# Fitting a minibinder to a secreted protein

A tyrosine sits on one of the target's strands, offering a broad aromatic ring in the middle of the binding site. Around it lie neighbouring strands, an asparagine-bearing loop and, farther along, a helix. The target is a secreted protein, or possibly one domain of it.

Target sequence: MTKLHTLMLTGCLLALSPLASAETVNLTNSADGANRDAGIAAVKKKLQDACTDRKGSPDAASFEVVFEKTSENPNVPKPYYVDGKMKCELPG

The starting design is an 89-residue minibinder that meets this site with an early loop and its first and third helices.

Starting sequence: QNFNLNLKNFREDVELSKEERELAFQVREYLYDVKESKDKEKAIQKAVDFIKENKVAEKVLQRIYATESPELREILEKVVERLYKELSQ

Co-folded model of the target and the binder:
């Protein structure tokens, strides 16, 4: 009884590791802007909204630009393309 | 509607490589060219050819579909429909 109880509790604690710690995911997306600052603001908002829509807590300080490029194509109305990522802490 | 279902299966936690992010940028350039073209069939074919030649992954197309205006989404649907028709031949 005692040894089986201890093993089951130990196994449950290992299986319940998510209950003991918050889950962090990297969210990524892209946006356009008239310039870099506008593109960054737009992609930050998308990532923060995606995180809060999942009931998470966005880590704004973790935001990174992972790809950026200016379009020289006159058919593109907002030429500054920004790809970013941001950590999102999901509830445990 | 199978194409639409696949394109709508985007997730914000799917990582793209730097190369895949560059391809997303370039495909978007072709979609804007289709939007403004007087010869939409020719512009659509150019987009299809680019996707085939560069082996652009479905997750890249899904990213574009999730981030773009309704008009560009419709254009991408036409491009993907043509692409799958050619790949099935």
């Amino acid at each position: 009884m005692t040894k089986l109880h201890t093993l089951m509790l130990t196994g449950c604690l290992l299986a319940l590791s998510p209950l003991a710690s918050a889950e962090t995911v990297n969210l990524t997306n892209s946006a356009d802007g008239a310039n870099r600052d506008a593109g960054i603001a737009a992609v930050k908002k998308k990532l923060q909204d995606a995180c809060t829509d999942r009931k998470g807590s966005p880590d704004a300080a973790s935001f990174e630009v992972v790809f950026e490029k200016t379009s020289e194509n006159p058919n593109v109305p907002k030429p500054y393309y920004v790809d970013g990522k941001m950590k999102c802490e999901l509830p445990g | 509607q199978n194409f639409n279902l696949n394109l709508k299966n985007f997730r914000e936690d799917v990582e793209l490589s730097k190369e895949e992010r560059e391809l997303a940028f370039q495909v978007r350039e072709y979609l804007y060219d289709v939007k403004e073209s007087k010869d939409k069939e020719k512009a659509i074919q150019k987009a299809v050819d680019f996707i085939k030649e560069n082996k652009v992954a479905e997750k890249v197309l899904q990213r574009i579909y999730a981030t773009e205006s309704p008009e560009l989404r419709e254009i991408l649907e036409k491009v993907v429909e043509r692409l799958y028709k050619e790949l099935s031949q």

All structures and binding effects here are computed predictions, with nothing measured in a laboratory. Each variant is made from the best design so far, and substitutions always refer to the binder.

## 1. Y32D

The binder's Y32, on its first helix, rests against N75, V76 and P77 in the target's loop. If the binder is given Y32D, it is expected to bind far worse. Aspartate reaches only V76, which suggests that a short, charged side chain cannot replace the ring's broad cover.

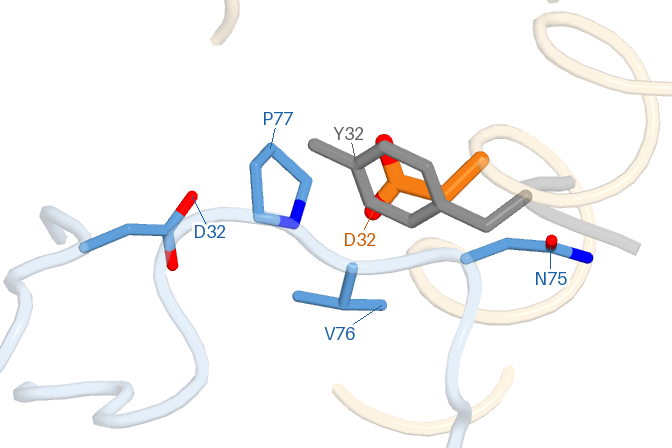
Y32D beside target D32, N75, V76 and P77, with the old side chain gray, the new one orange and target residues blue. These views use one predicted model apiece and draw its polar contacts as dashes; the description keeps to bonds found in a majority of the models.

## 2. F25L

The binder's F25 lies across target F67, K69, S71 and the central tyrosine, Y81. So here's the deal with the F25L variant: it is predicted to bind worse. Leucine keeps K69 and Y81 but loses F67 and S71. It is still hydrophobic, so the likely cost is reduced coverage.

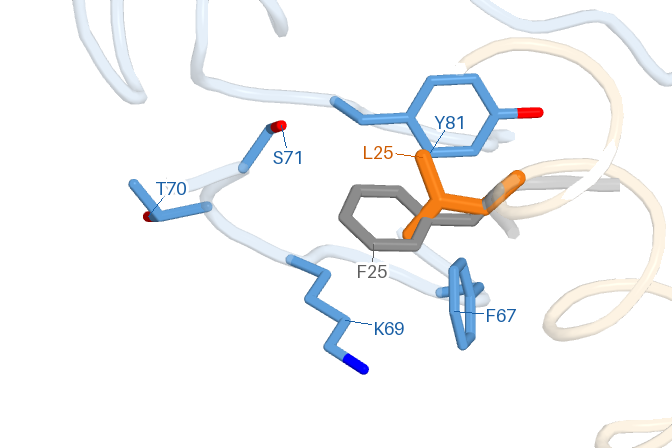
F25L among target F67, K69, S71 and Y81.

## 3. F10N, V14Q, R21F and F25L

Binder F10 has no stable contact, V14 grazes target T28, and F25 spans the aromatic patch. Binder R21 meets target V66 and F67, hydrogen-bonds to T28 and forms a salt bridge with D83. Introducing these substitutions lowers predicted affinity.

Binder N10 brushes target N29 and Q14 gains a backbone hydrogen bond to T28, but F21 loses arginine's polar bonds and L25 again covers less. F25L alone may explain the decline.

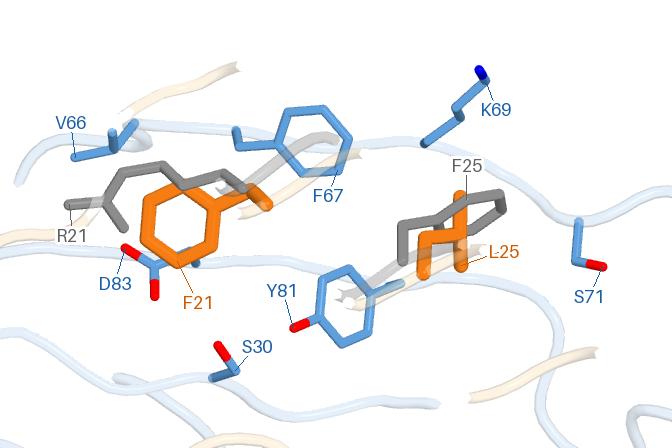
R21F and F25L near target V66, F67, K69, Y81 and D83.

## 4. E12Q, V14Y, A24L and D33Q

Binder E12 leans on target L27 and A50 and pairs its backbone with that of T28, while D33 hydrogen-bonds to target N73 and N75. Binder V14 and A24 make little or no contact. These substitutions are predicted to yield a looser binder.

Q12 keeps only the backbone pairing, Q33 loses the hydrogen bonds, and Y14 and L24 merely skim the target. Either loss could be responsible.

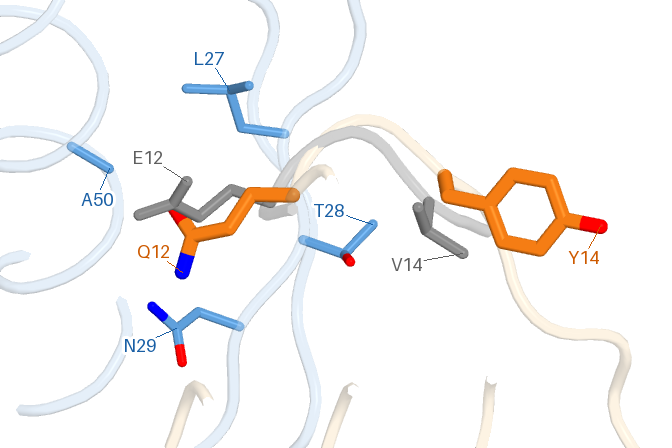
E12Q and V14Y near target L27, T28, N29 and A50.

## 5. E29D

Binder E29 hydrogen-bonds to target S71. Given E29D, the binder is expected to bind about as before. Aspartate keeps that bond and adds a backbone hydrogen bond to target N73, so the shorter side chain seems adequate. The starting design stays in place.

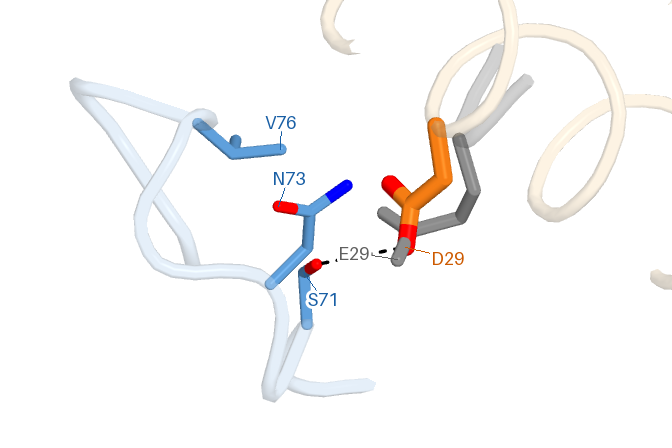
E29D beside target S71, N73 and V76.

## 6. E12K, R21Q, E29R and E36S

Among their contacts, binder E12 touches target L27 and A50, R21 pairs with D83, E29 bonds to S71 and E36 meets N75. Here's the deal with this variant: its predicted binding is far worse.

Of those contacts, only the one with N75 survives. New salt bridges, from binder R29 to target D32 and binder E15 to target K85, apparently cannot compensate, though no single substitution can be blamed.

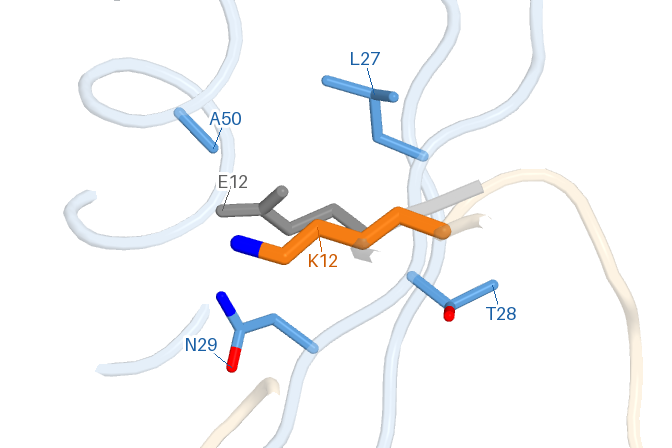
E12K near target L27, T28, N29 and A50.

## 7. E12N

Binder E12, which lies against target L27 and A50, now changes alone. Introducing E12N raises predicted affinity, making this the best design so far. Asparagine gives up that packing, keeps the backbone pairing with target T28 and hydrogen-bonds to R54 on the target's helix. Its compact amide may suit this polar spot.

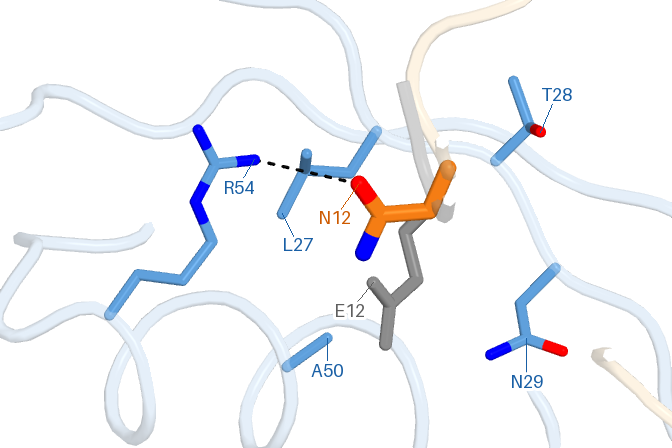
E12N with target L27, T28, A50 and R54.

## 8. D13E

With N12 in place, binder D13 only brushes target N26. D13E yields a binder predicted to match the best design so far, and it is not kept. The longer glutamate reaches target V25 and forms a salt bridge with R54. However, binder R11 now sits near R54 too, and repulsion between them may cancel the gain.

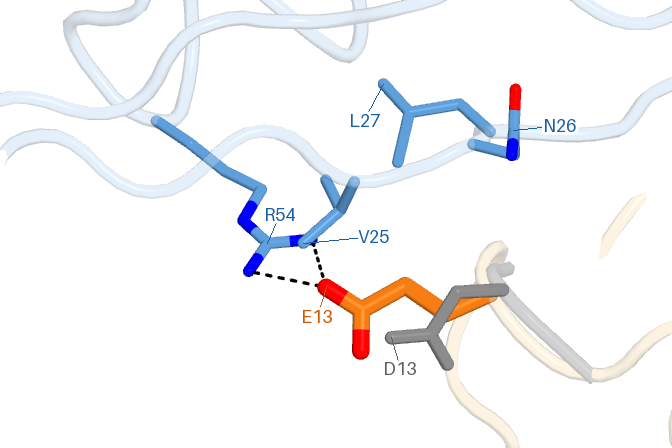
D13E beside target V25, N26, L27 and R54.

## 9. V14I, R21K, Y32H and R63H

Binder R21 and R63 both form salt bridges with target D83, Y32 covers the target's loop, and V14 grazes T28. With these substitutions, the binder is predicted to bind worse.

The salt bridges disappear, although H63 hydrogen-bonds to D83 and I14 gains a backbone bond to T28. The smaller ring of H32 misses target P77. The losses at D83 and P77 are both plausible causes.

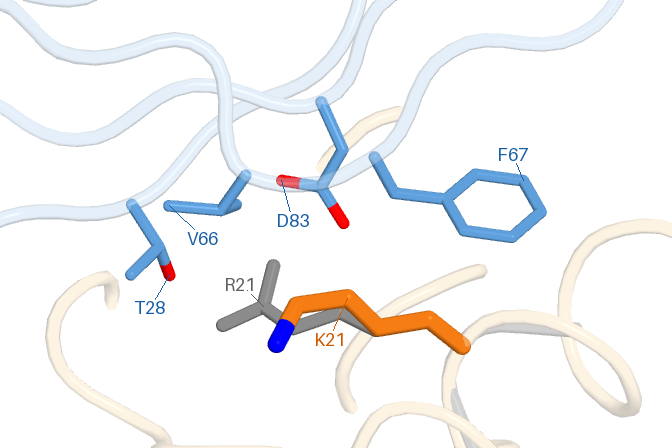
R21K near target T28, V66, F67 and D83.

## 10. V14Q, F25V, R28I and Y32W

Binder R28 pairs with target D32 and, like F25, touches Y81. Binder Y32 covers the loop, while V14 makes only glancing contact. So here's the deal: predicted binding is about the same, and the variant is not kept.

Binder V25 loses target F67 and S71, I28 loses the salt bridge, and Q14 stays marginal. W32 preserves the loop contacts. Its large ring, or new contacts such as binder F10 against target N29, may offset the losses.

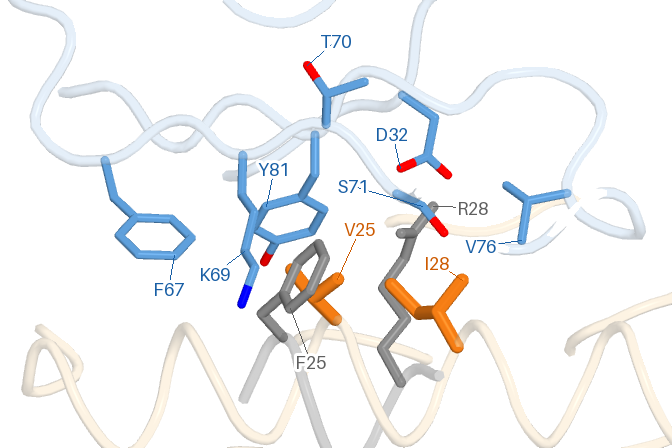
F25V and R28I among target D32, F67, K69, S71 and Y81.

## 11. V14F

Binder V14 hardly reaches target T28. Introducing V14F leaves predicted affinity about where it was, so valine stays. Phenylalanine makes the same faint contact, suggesting that the added bulk finds nothing to settle against.

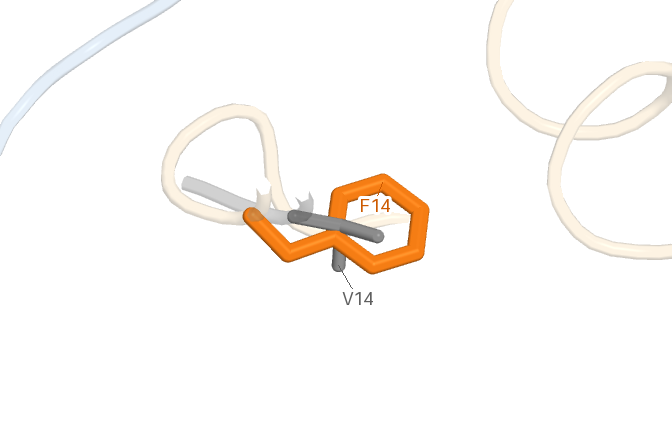
V14F, with no target residue close enough to be drawn.

## 12. F3Y, N12E, R28K and E29Q

Binder F3 has no lasting contact, while N12 bonds to target R54, R28 to D32 and E29 to S71. Together, these substitutions yield a binder with equivalent predicted affinity, and they are not carried forward.

Y3 remains uninvolved, and K28 and Q29 preserve their predecessors' contacts. The restored E12 regains target L27 and A50 and this time forms a salt bridge with R54, perhaps explaining why the reversal has no net cost here.

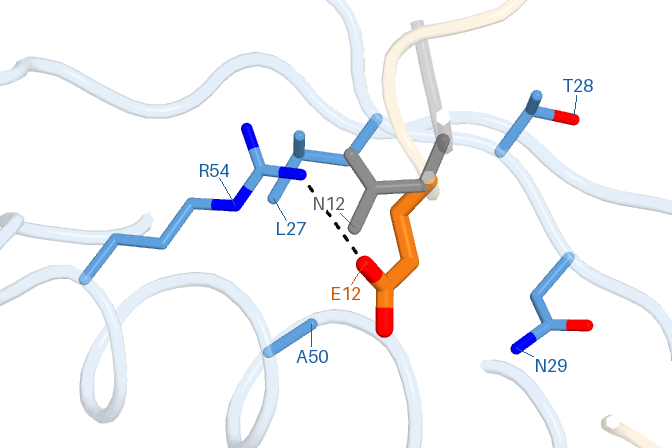
N12E with target L27, T28, A50 and R54.

## 13. D13Q, E15R, Y32Q and D33E

Binder D13 and E15 touch the target lightly, whereas Y32 and D33 hold its loop. If the binder is given these substitutions, it is expected to bind far worse.

Q32 loses the ring's packing, E33 bonds to target N73 but not N75, Q13 stays peripheral and R15 loses contact. Binder N12's backbone pairing with target T28 also goes. The result echoes Y32D, making the missing ring a likely contributor.

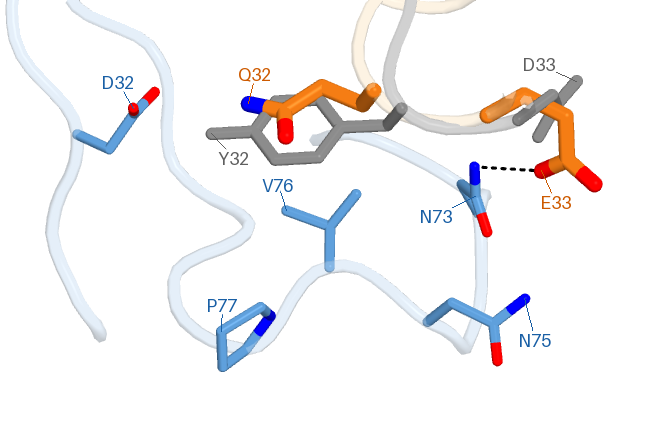
Y32Q and D33E beside target D32, N73, N75, V76 and P77.

## 14. D13E, R21H, E29Q and R63F

Binder D13 skims target N26, E29 bonds to S71, and both R21 and R63 pair with D83. Here's the deal with this variant: it is predicted to bind better, and all four substitutions join E12N in the best design so far.

H21 hydrogen-bonds to target D83 while staying against V66 and F67, and F63 rests on S30 and D83. E13 reaches target V25 and R54, and Q29 keeps S71 while adding a backbone bond to N73. Close ring packing may replace the salt bridges to D83, but the credit belongs to the set. D13E alone made no clear difference.

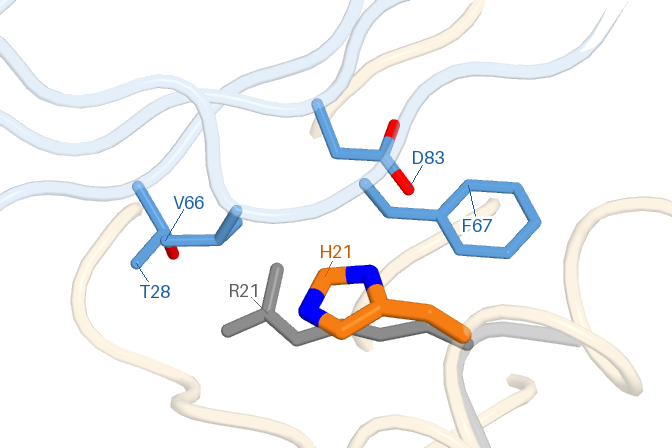
R21H near target T28, V66, F67 and D83.

## 15. E41D

Binder E41, on the second helix, makes no regular contact with the target. Introducing E41D leaves computed affinity essentially unchanged, and glutamate stays. Aspartate makes no contact either, which probably explains the result.

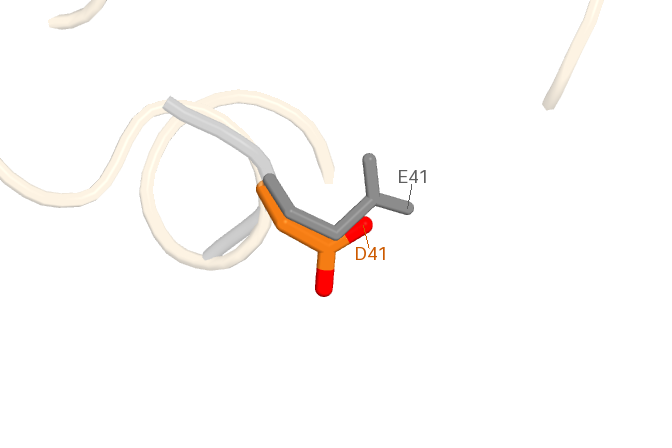
E41D, with no target residue near enough to be drawn.

## 16. V14S, R28K, Q29M and E36D

Binder V14 now has a backbone bond to target T28, R28 bonds to S30, Q29 bonds to S71 and N73, and E36 touches N75. Applied together, these substitutions yield a binder predicted to be looser.

S14 loses the backbone bond, K28 trades S30 for a salt bridge with target D32, and M29 touches S71 without hydrogen-bonding to it. D36 keeps N75. The lost hydrogen bonds may outweigh the new contacts.

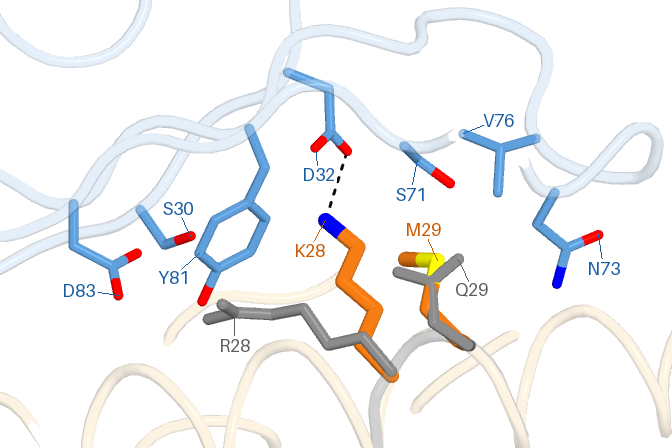
Q29M and R28K among target S30, D32, S71, N73, V76 and Y81.

## 17. E13L, E22R, Y32S and E36K

Binder E13 and E22 form salt bridges with target R54 and K69, respectively, while Y32 and E36 lie against the target's loop. Given these substitutions, the binder is expected to bind far worse.

The modelled complex is too uncertain to assign new contacts. Plausibly, removing the ring and the acidic partners, while placing a positive charge near K69, undermines several parts of the interface at once.

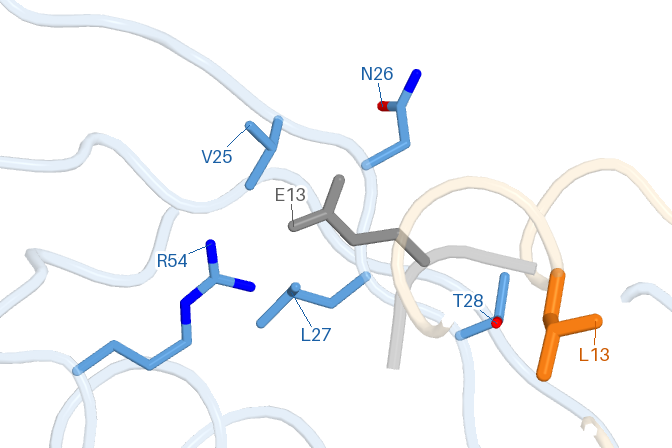
E13L, with the variant laid onto the earlier design's pose, near target V25, N26, L27 and R54.

## 18. V14T, E22D, F25P and E36Q

Binder V14 bonds to target T28, E22 meets F67 and K69, F25 spans the aromatic patch and E36 touches N75. So here's the deal: predicted binding is far worse.

The binder shifts, leaving P25 just grazing target Y81 and the other new residues without stable contacts. Proline lacks the backbone hydrogen that a helix needs, so it is the leading suspect, though it is not tested alone.

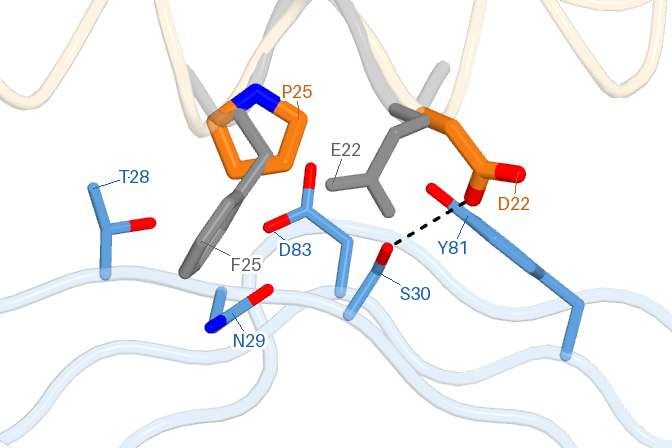
F25P and E22D, with the old binder laid onto the new pose, near target T28, S30, Y81 and D83.

## 19. E36D

Binder E36 rests against target N75. Introducing E36D keeps predicted affinity about the same, and it is not adopted. Aspartate maintains the contact, which suggests that the decline in variant 16 comes from its other substitutions.

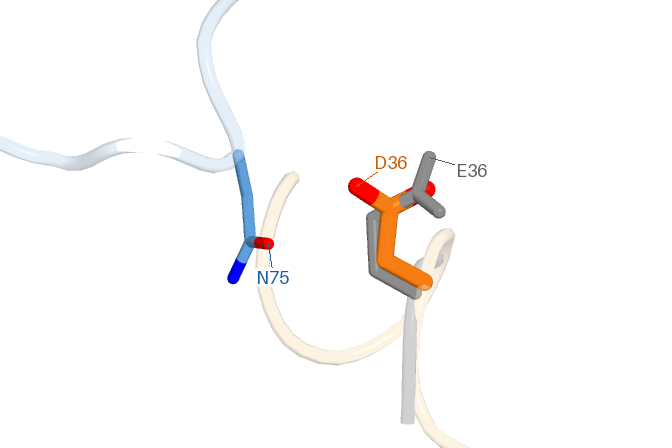
E36D beside target N75.

## The resulting design

The best design overall is variant 14, carrying E12N, D13E, R21H, E29Q and R63F. It is predicted to bind far better than the start, and its interface is modelled with confidence.

Final sequence: QNFNLNLKNFRNEVELSKEEHELAFQVRQYLYDVKESKDKEKAIQKAVDFIKENKVAEKVLQFIYATESPELREILEKVVERLYKELSQ

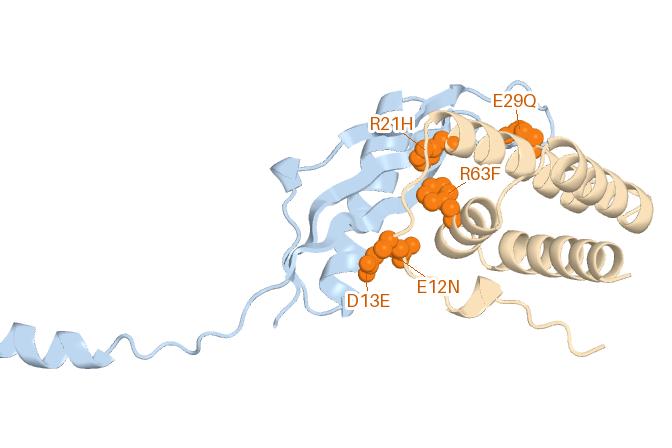
The final complex, with the target pale blue, the binder pale orange and side chains that differ from the start as orange spheres.

## What this target wants

The predictions favor a large aromatic side chain at binder position 32, covering target N75, V76 and P77. Tyrosine does this, as does tryptophan in one combination, while every variant with a smaller residue there fares worse. At position 25, they favor phenylalanine across target F67 and Y81, although valine is tolerated alongside other substitutions.

Polar contacts surround these rings. The favored binder loop has N12 and E13, pairing its backbone with target T28 and offering a partner to R54. Along the first helix, binder E22 complements target K69, and D33 bonds to N73 and N75. At position 29, glutamate, aspartate and glutamine can all hydrogen-bond to target S71. Near target D83, the best combination uses H21 and F63, so a salt bridge there appears optional.

Extra bulk at binder position 14 and shorter acids at 36 or 41 bring no predicted gain. The predictions argue against small polar residues at 32 and, less directly because these come in combinations, against proline in the first helix and positive charges in place of the binder's interface glutamates.